The target was bacterial holo-[acyl-carrier-protein] synthase, the enzyme that attaches a phosphopantetheine arm to acyl carrier protein. The site was a mostly helical surface where hydrophobic side chains lay among charged ones.

Target sequence: MIYGIGTDLVEVERIKKELASYGEKFMNMLFTESEKTYCTRAENLAIQAQCFAARFAAKEAFLKALGSGLRGGLKWKDVEVVNNGLGKPELHMQNTAKQICDDAGINKIHVSLSHTKESAIAVVILEKLEIEIGG

Starting minibinder, 90 residues: ETPVERFKRIVEEHIDKAQFVDTEEEAERLIREAKRRLRKLKRENPDDDELAEDIDRAINFLAMYIRYELSENRAAAATGVPREKKKRRQ

Folding the sequences together gives this model.
Amino acid sequence: MIYGIGTDLVEVERIKKELASYGEKFMNMLFTESEKTYCTRAENLAIQAQCFAARFAAKEAFLKALGSGLRGGLKWKDVEVVNNGLGKPELHMQNTAKQICDDAGINKIHVSLSHTKESAIAVVILEKLEIEIGG
Amino acid sequence: ETPVERFKRIVEEHIDKAQFVDTEEEAERLIREAKRRLRKLKRENPDDDELAEDIDRAINFLAMYIRYELSENRAAAATGVPREKKKRRQ
């Protein structure tokens, strides 16, 4: 059963401006160390901004799919984009985000990311299943 | 003081104050004050489109940042591990 669907479109130029204006504060608020390491592998700052824009869009899409926004101690970094062994992005929930998903019975999370030089988009689908042991 | 200098000062003041918010009420009060002061500055400079855009982005950033700092401060209090001091710009 689908619990929620969220989409978000992020302009890469906006991410560039936030990085330029607030740097470390912007980065530390939104991204895990793993996400920062992944996106900063490229030397080109524009490519880095595309990578961060996609991850920000994924986090925003998750919040829209959840329908509650940031509350109850939910942090941006609780929603982590992780690339699997095939390079496919997946969402990994931690801390408060994981607890919220568990309480709602959400146990499958789907994400799809795409971007151009100018924009990044994410789609997130949250599935609610019957309570599963070990799931 | 120029409008741009005043803008930067307002933003820096709220970033610094964010590190000391301990309750949701304090965070929301600080966010409301930032919005009020920045929107006033925007109204006083209606012909400066770049400043207006910077102000709109700063309002969004400060709202997120103040709530983030509250969440970090409450997490530290719950575990008894003090947060590091806020860094100064060099």

All structures and changes in binding described here were computed, and none was measured.

At the outset, binder helix 3 supplied most of the interface. Its Phe61 lay against target Tyr22, Phe26 and Met29, and its Met64, Tyr65 and Tyr68 gathered around the same methionine. On the flanks, binder Arg57 and Glu72 formed salt bridges with target Glu18 and Lys75, respectively. Each variant was made from the incumbent, the best design so far, and compared with it.

## Variant 1: position 15

Ile15Phe was predicted to strengthen binding and became the incumbent. On binder helix 1, isoleucine had rested against target Lys25, whereas phenylalanine reached target Tyr22 as well. Binder Phe61 also gained contact with that lysine. The longer, flat side chain probably suited a surface formed by a tyrosine ring and a lysine's hydrocarbon stem.

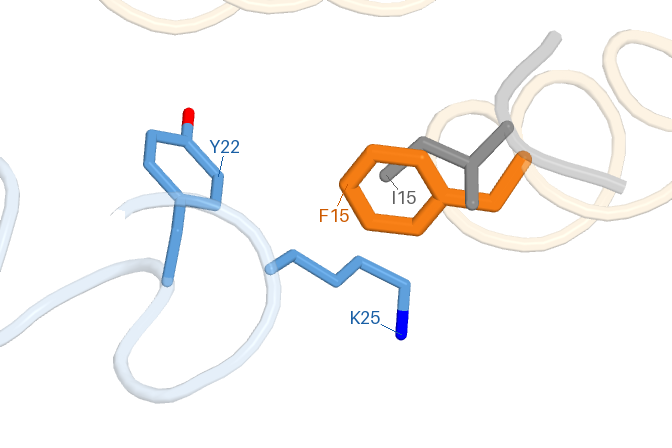
Ile15Phe beside target Tyr22 and Lys25, with the old side chain gray, the new one orange and target residues blue. Dashes in these pictures mark polar contacts in a single prediction; the discussion ignores those that don't recur across predictions.

## Variant 2: positions 61, 68, 71 and 72

Phe61Trp + Tyr68Leu + Ser71Gln + Glu72Gln was predicted to weaken binding greatly. These helix 3 replacements altered the residues lying on target Met29 and its neighbours, and removed the charge paired with target Lys75. The variant could not be placed reliably on the target, so its contacts were unknown and no single replacement could be blamed.

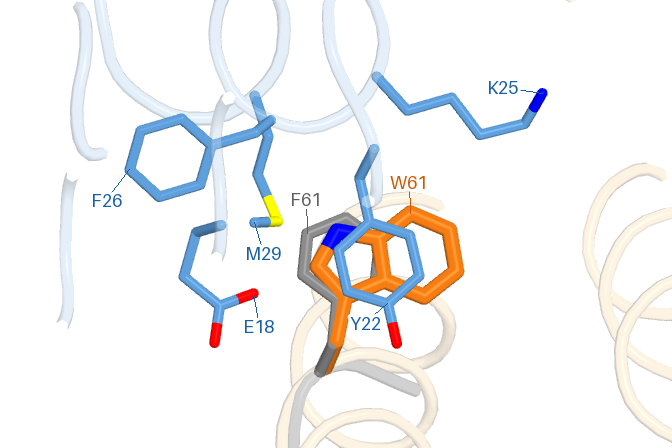
Phe61Trp, laid onto the earlier design's pose, with target Glu18, Tyr22, Lys25, Phe26 and Met29.

## Variant 3: position 22

Asp22Glu left predicted binding essentially unchanged, and the incumbent stayed. Neither acid made lasting contact with the target from this binder loop. Binder Tyr68 gained a hydrogen bond to the backbone of target Asn28, without evident benefit.

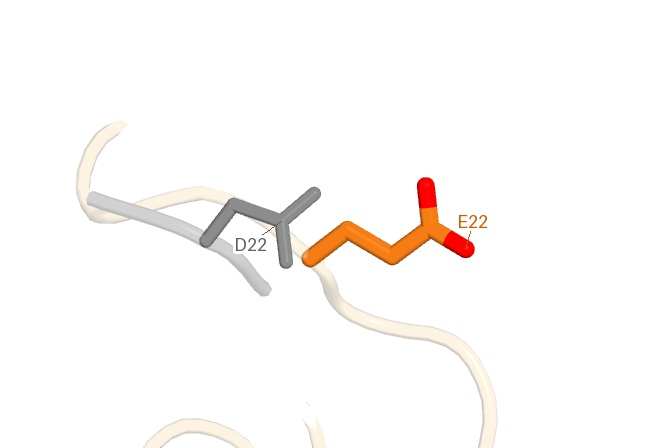
Asp22Glu, with no target residue near enough to be drawn.

## Variant 4: positions 53, 65, 68 and 75

Glu53Phe + Tyr65Leu + Tyr68Phe + Ala75Gln sharply weakened predicted binding. In the incumbent, binder Glu53 had formed a salt bridge with target Lys17, while the binder's two tyrosines between them covered target Lys25 and Met29. No dependable bound arrangement emerged for the variant. Losing the charge or reshaping the aromatic cover might have mattered, but the effects could not be separated.

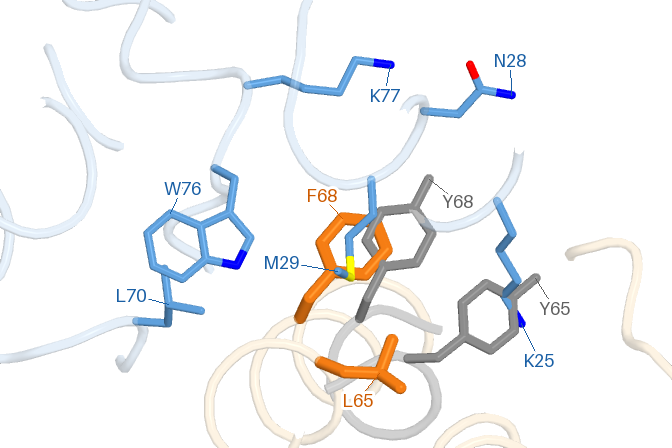
Tyr65Leu and Tyr68Phe with target Lys25, Asn28, Met29, Leu70, Trp76 and Lys77.

## Variant 5: positions 11, 14, 22 and 52

Val11Glu + His14Phe + Asp22Glu + Ala52Lys was predicted to strengthen binding, and all four replacements passed into the new incumbent. On binder helix 1, Val11 had made no stable contact, but Glu11 hydrogen-bonded to target Tyr22, whose hydroxyl is a natural partner for a carboxylate. The other three positions stayed out of regular contact.

Meanwhile, binder Arg57 lost its hydrogen bond to target Ser21, settled against target Glu18 and approached the like charge of target Lys17. Glu11 seemed the likeliest contributor, though this variant alone could not establish that.

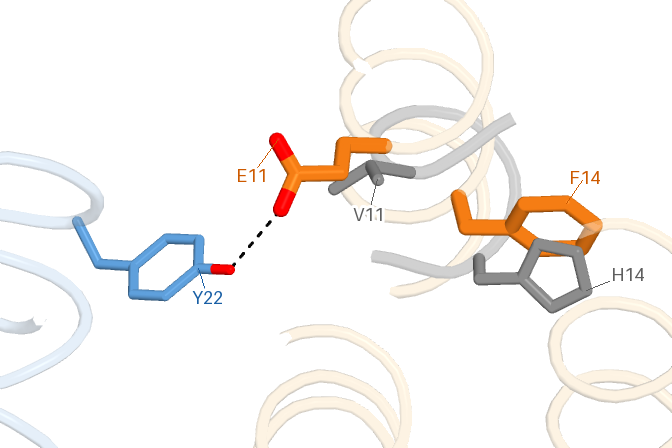
Val11Glu and His14Phe with target Tyr22.

## Variant 6: position 64

With Met64Tyr, predicted binding weakened. The flexible methionine on binder helix 3 had fitted against target Met29, which tyrosine only grazed, and binder Arg57 lost its packing against target Lys17. A rigid ring may have been too awkward for this spot.

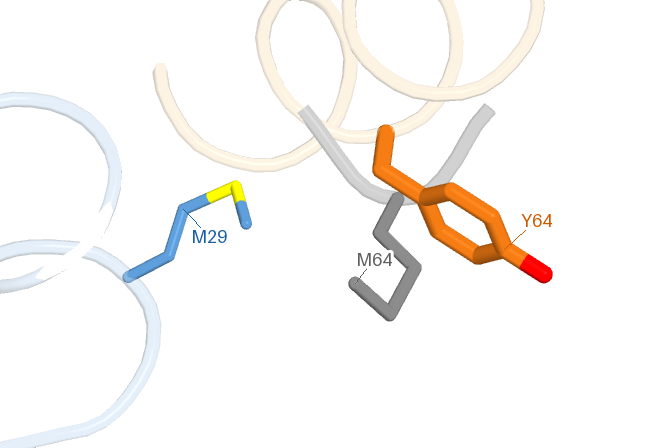
Met64Tyr beside target Met29.

## Variant 7: position 58

Ala58Val was predicted to weaken binding severely. Both side chains, on binder helix 3, merely brushed target Tyr22. Binder Arg57 even gained a salt bridge with target Glu18 and eased away from the charge of target Lys17, so the contacts did not explain the loss. Valine's branching, which helices accommodate less readily, was one possible cause.

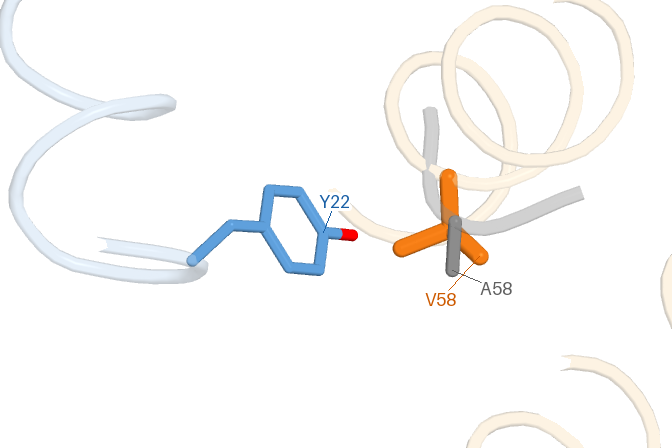
Ala58Val beside target Tyr22.

## Variant 8: position 15

Phe15Trp weakened binding in the prediction. Tryptophan retained the contacts with target Tyr22 and Lys25, but binder Arg57 no longer lay against target Lys17 and Glu18. The larger ring found no new partner and perhaps shifted the neighbouring interface.

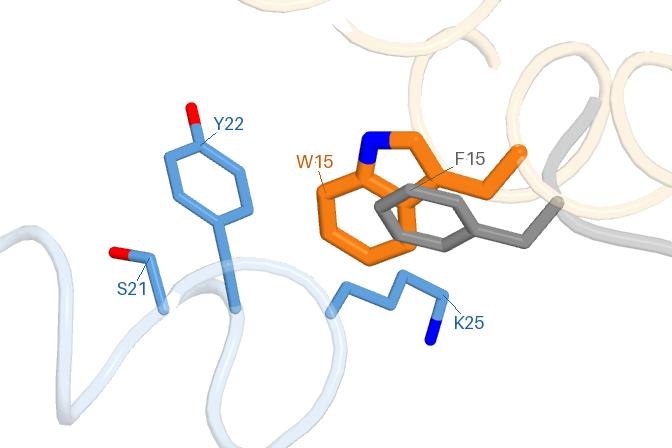
Phe15Trp with target Ser21, Tyr22 and Lys25.

## Variant 9: position 61

Phe61Leu was predicted to weaken binding by a wide margin. Leucine still met target Tyr22 and Phe26 but lost Lys25 and Met29. New contacts from binder Met64 to target Phe56 and Trp76 did not compensate. Hydrophobicity alone was apparently insufficient, and the ring's breadth seemed necessary to span the patch.

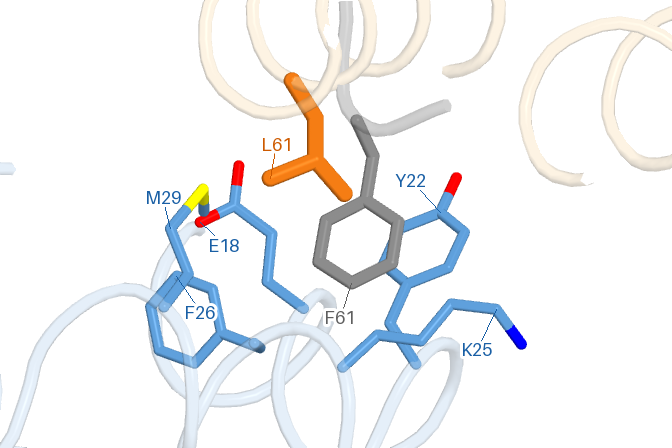
Phe61Leu with target Glu18, Tyr22, Lys25, Phe26 and Met29.

## Variant 10: positions 61, 65, 68 and 71

For Phe61Val + Tyr65Glu + Tyr68Ile + Ser71Glu, the prediction was greatly weakened binding. The helix 3 rings that had covered target Tyr22, Lys25, Phe26 and Met29 were gone, and the binder's placement became uncertain. Smaller branched residues and acids probably matched this hydrophobic patch poorly, although their individual effects were unresolved.

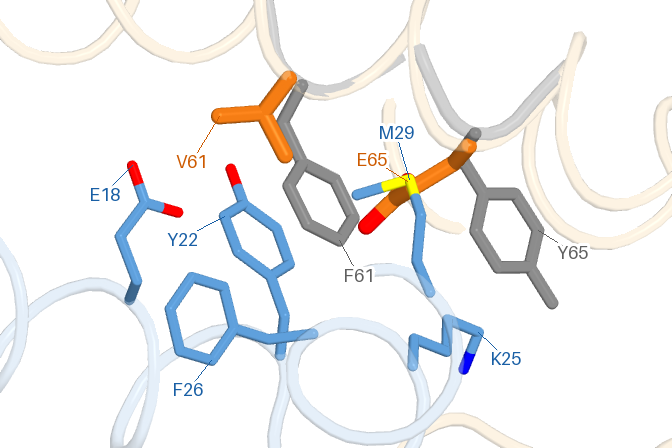
Phe61Val and Tyr65Glu, laid onto the earlier design's pose, with target Glu18, Tyr22, Lys25, Phe26 and Met29.

## Variant 11: position 11

Glu11Tyr was predicted to weaken binding drastically. It removed the carboxylate that had bonded to target Tyr22, and no trustworthy complex was obtained. Tyrosine can also form hydrogen bonds, but its bulk may not have fitted here.

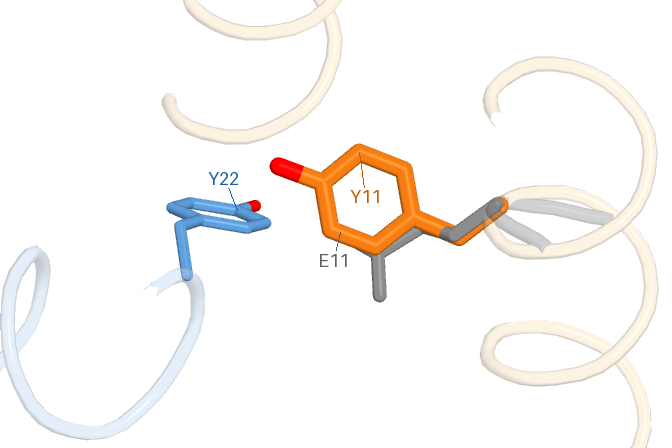
Glu11Tyr, laid onto the earlier design's pose, beside target Tyr22.

## Variant 12: position 11

Glu11Val, a return to the starting residue, weakened predicted binding. Valine only skimmed target Tyr22 and could not supply the hydrogen bond. Binder Arg57 recovered its salt bridge with target Glu18 and its hydrogen bond to target Ser21, but these did not make up the difference. By isolating position 11, this reversal supported a contribution from Glu11 in variant 5.

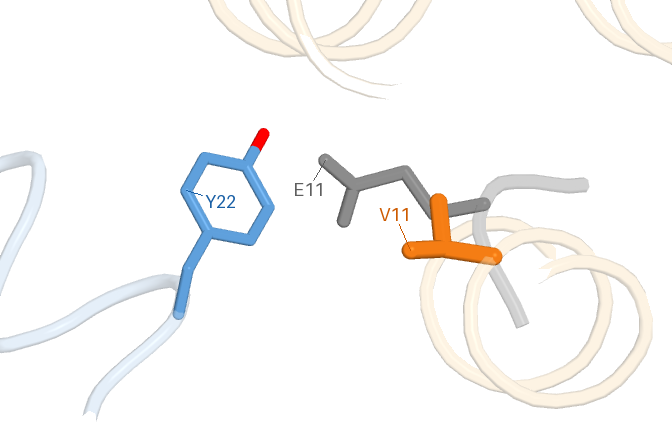
Glu11Val beside target Tyr22.

## Variant 13: position 15

Phe15Gly was predicted to weaken binding. Without the ring, contact with target Tyr22 vanished and little remained with target Lys25. That lysine gained a salt bridge with binder Asp16, but also had the like charge of binder Lys86 nearby. Lost packing was the likely cost, perhaps compounded by glycine loosening helix 1.

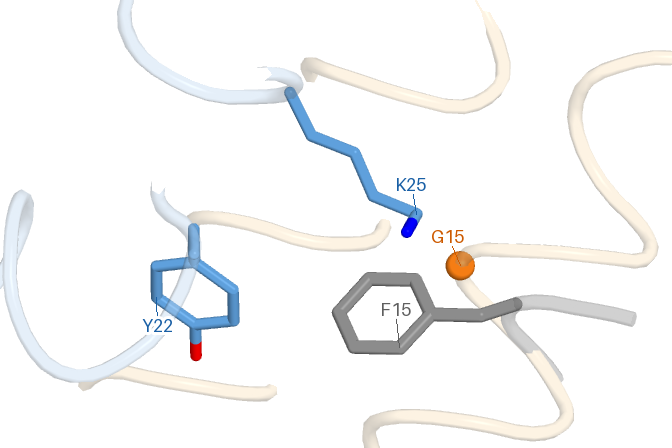
Phe15Gly with target Tyr22 and Lys25.

## Variant 14: positions 11, 15, 28 and 74

Predicted binding weakened with Glu11Val + Phe15Ile + Glu28Arg + Arg74Leu. Binder helix 1 gave up both its hydrogen bond and its ring contact with target Tyr22, although Ile15 still leaned on target Lys25. Binder positions 28 and 74 had no persistent target contact before or after. The result agreed with the earlier single replacements at 11 and 15, without excluding effects from the other two.

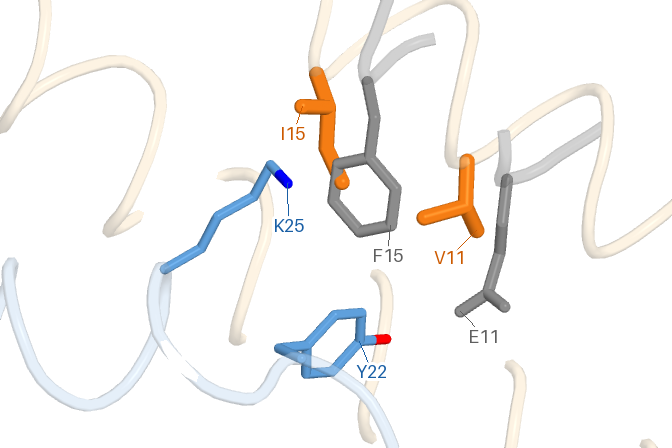
Phe15Ile and Glu11Val with target Tyr22 and Lys25.

## Variant 15: position 61

Phe61Met was predicted to weaken binding. Methionine kept target Tyr22, Phe26 and Met29 but lost Lys25. Elsewhere, binder Met64 reached target Phe56, and binder Lys86 approached the like charge of target Lys25. The setback was smaller than with leucine, possibly because the longer side chain still reached target Met29.

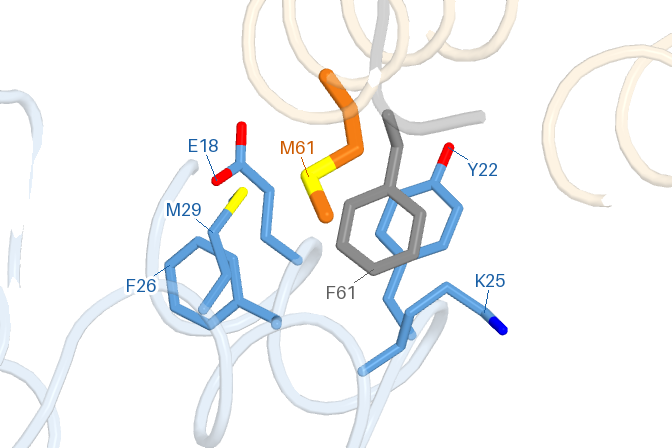
Phe61Met with target Glu18, Tyr22, Lys25, Phe26 and Met29.

## Variant 16: position 64

Met64Asn was predicted to strengthen binding and gave a new incumbent. The smaller, polar asparagine preserved the contact with target Met29 that tyrosine had largely lost. Binder Arg57 traded packing against target Glu18 for a salt bridge, regained its hydrogen bond to target Ser21 and drew away from the charge of target Lys17. A compact residue may have let helix 3 settle better, though similar Arg57 changes had accompanied losses in variants 7 and 12.

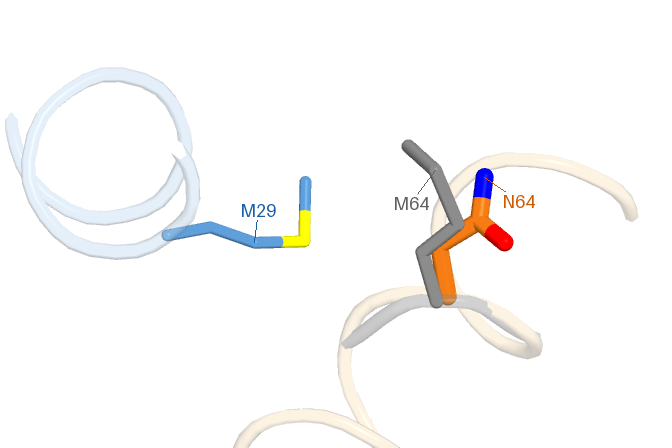
Met64Asn beside target Met29.

## The best design and what the target favored

Variant 16 was the best overall, with far stronger predicted binding than the start and a confidently modelled interface. It carried Val11Glu + His14Phe + Ile15Phe + Asp22Glu + Ala52Lys + Met64Asn.

Final sequence: ETPVERFKRIEEEFFDKAQFVETEEEAERLIREAKRRLRKLKRENPDDDELKEDIDRAINFLANYIRYELSENRAAAATGVPREKKKRRQ

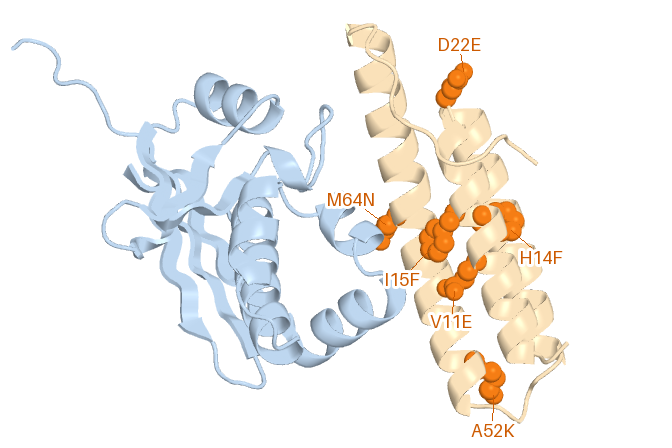
The final complex, with the target pale blue, the binder pale orange and side chains differing from the start as orange spheres.

The predictions favored phenylalanine at binder position 61, spanning target Tyr22, Lys25, Phe26 and Met29. On helix 1, they favored another phenylalanine at 15, against target Tyr22 and Lys25, and a glutamate at 11 to hydrogen-bond with that tyrosine. Among the residues tried, alanine did best at binder position 58 and asparagine at 64.

Binder Tyr65 and Tyr68 completed the cover over target Met29, with Tyr68 also bonding to the backbone of target Asn28. At the edges, binder Arg57 engaged target Glu18 and Ser21, and binder Ser71 bonded to target Lys75. None of these four binder residues was replaced alone, so their requirements were less certain.

The predictions disfavored leucine or methionine at binder position 61, a smaller or larger residue at 15, valine or tyrosine at 11, valine at 58, tyrosine at 64, and replacing several of helix 3's aromatic contact residues at once.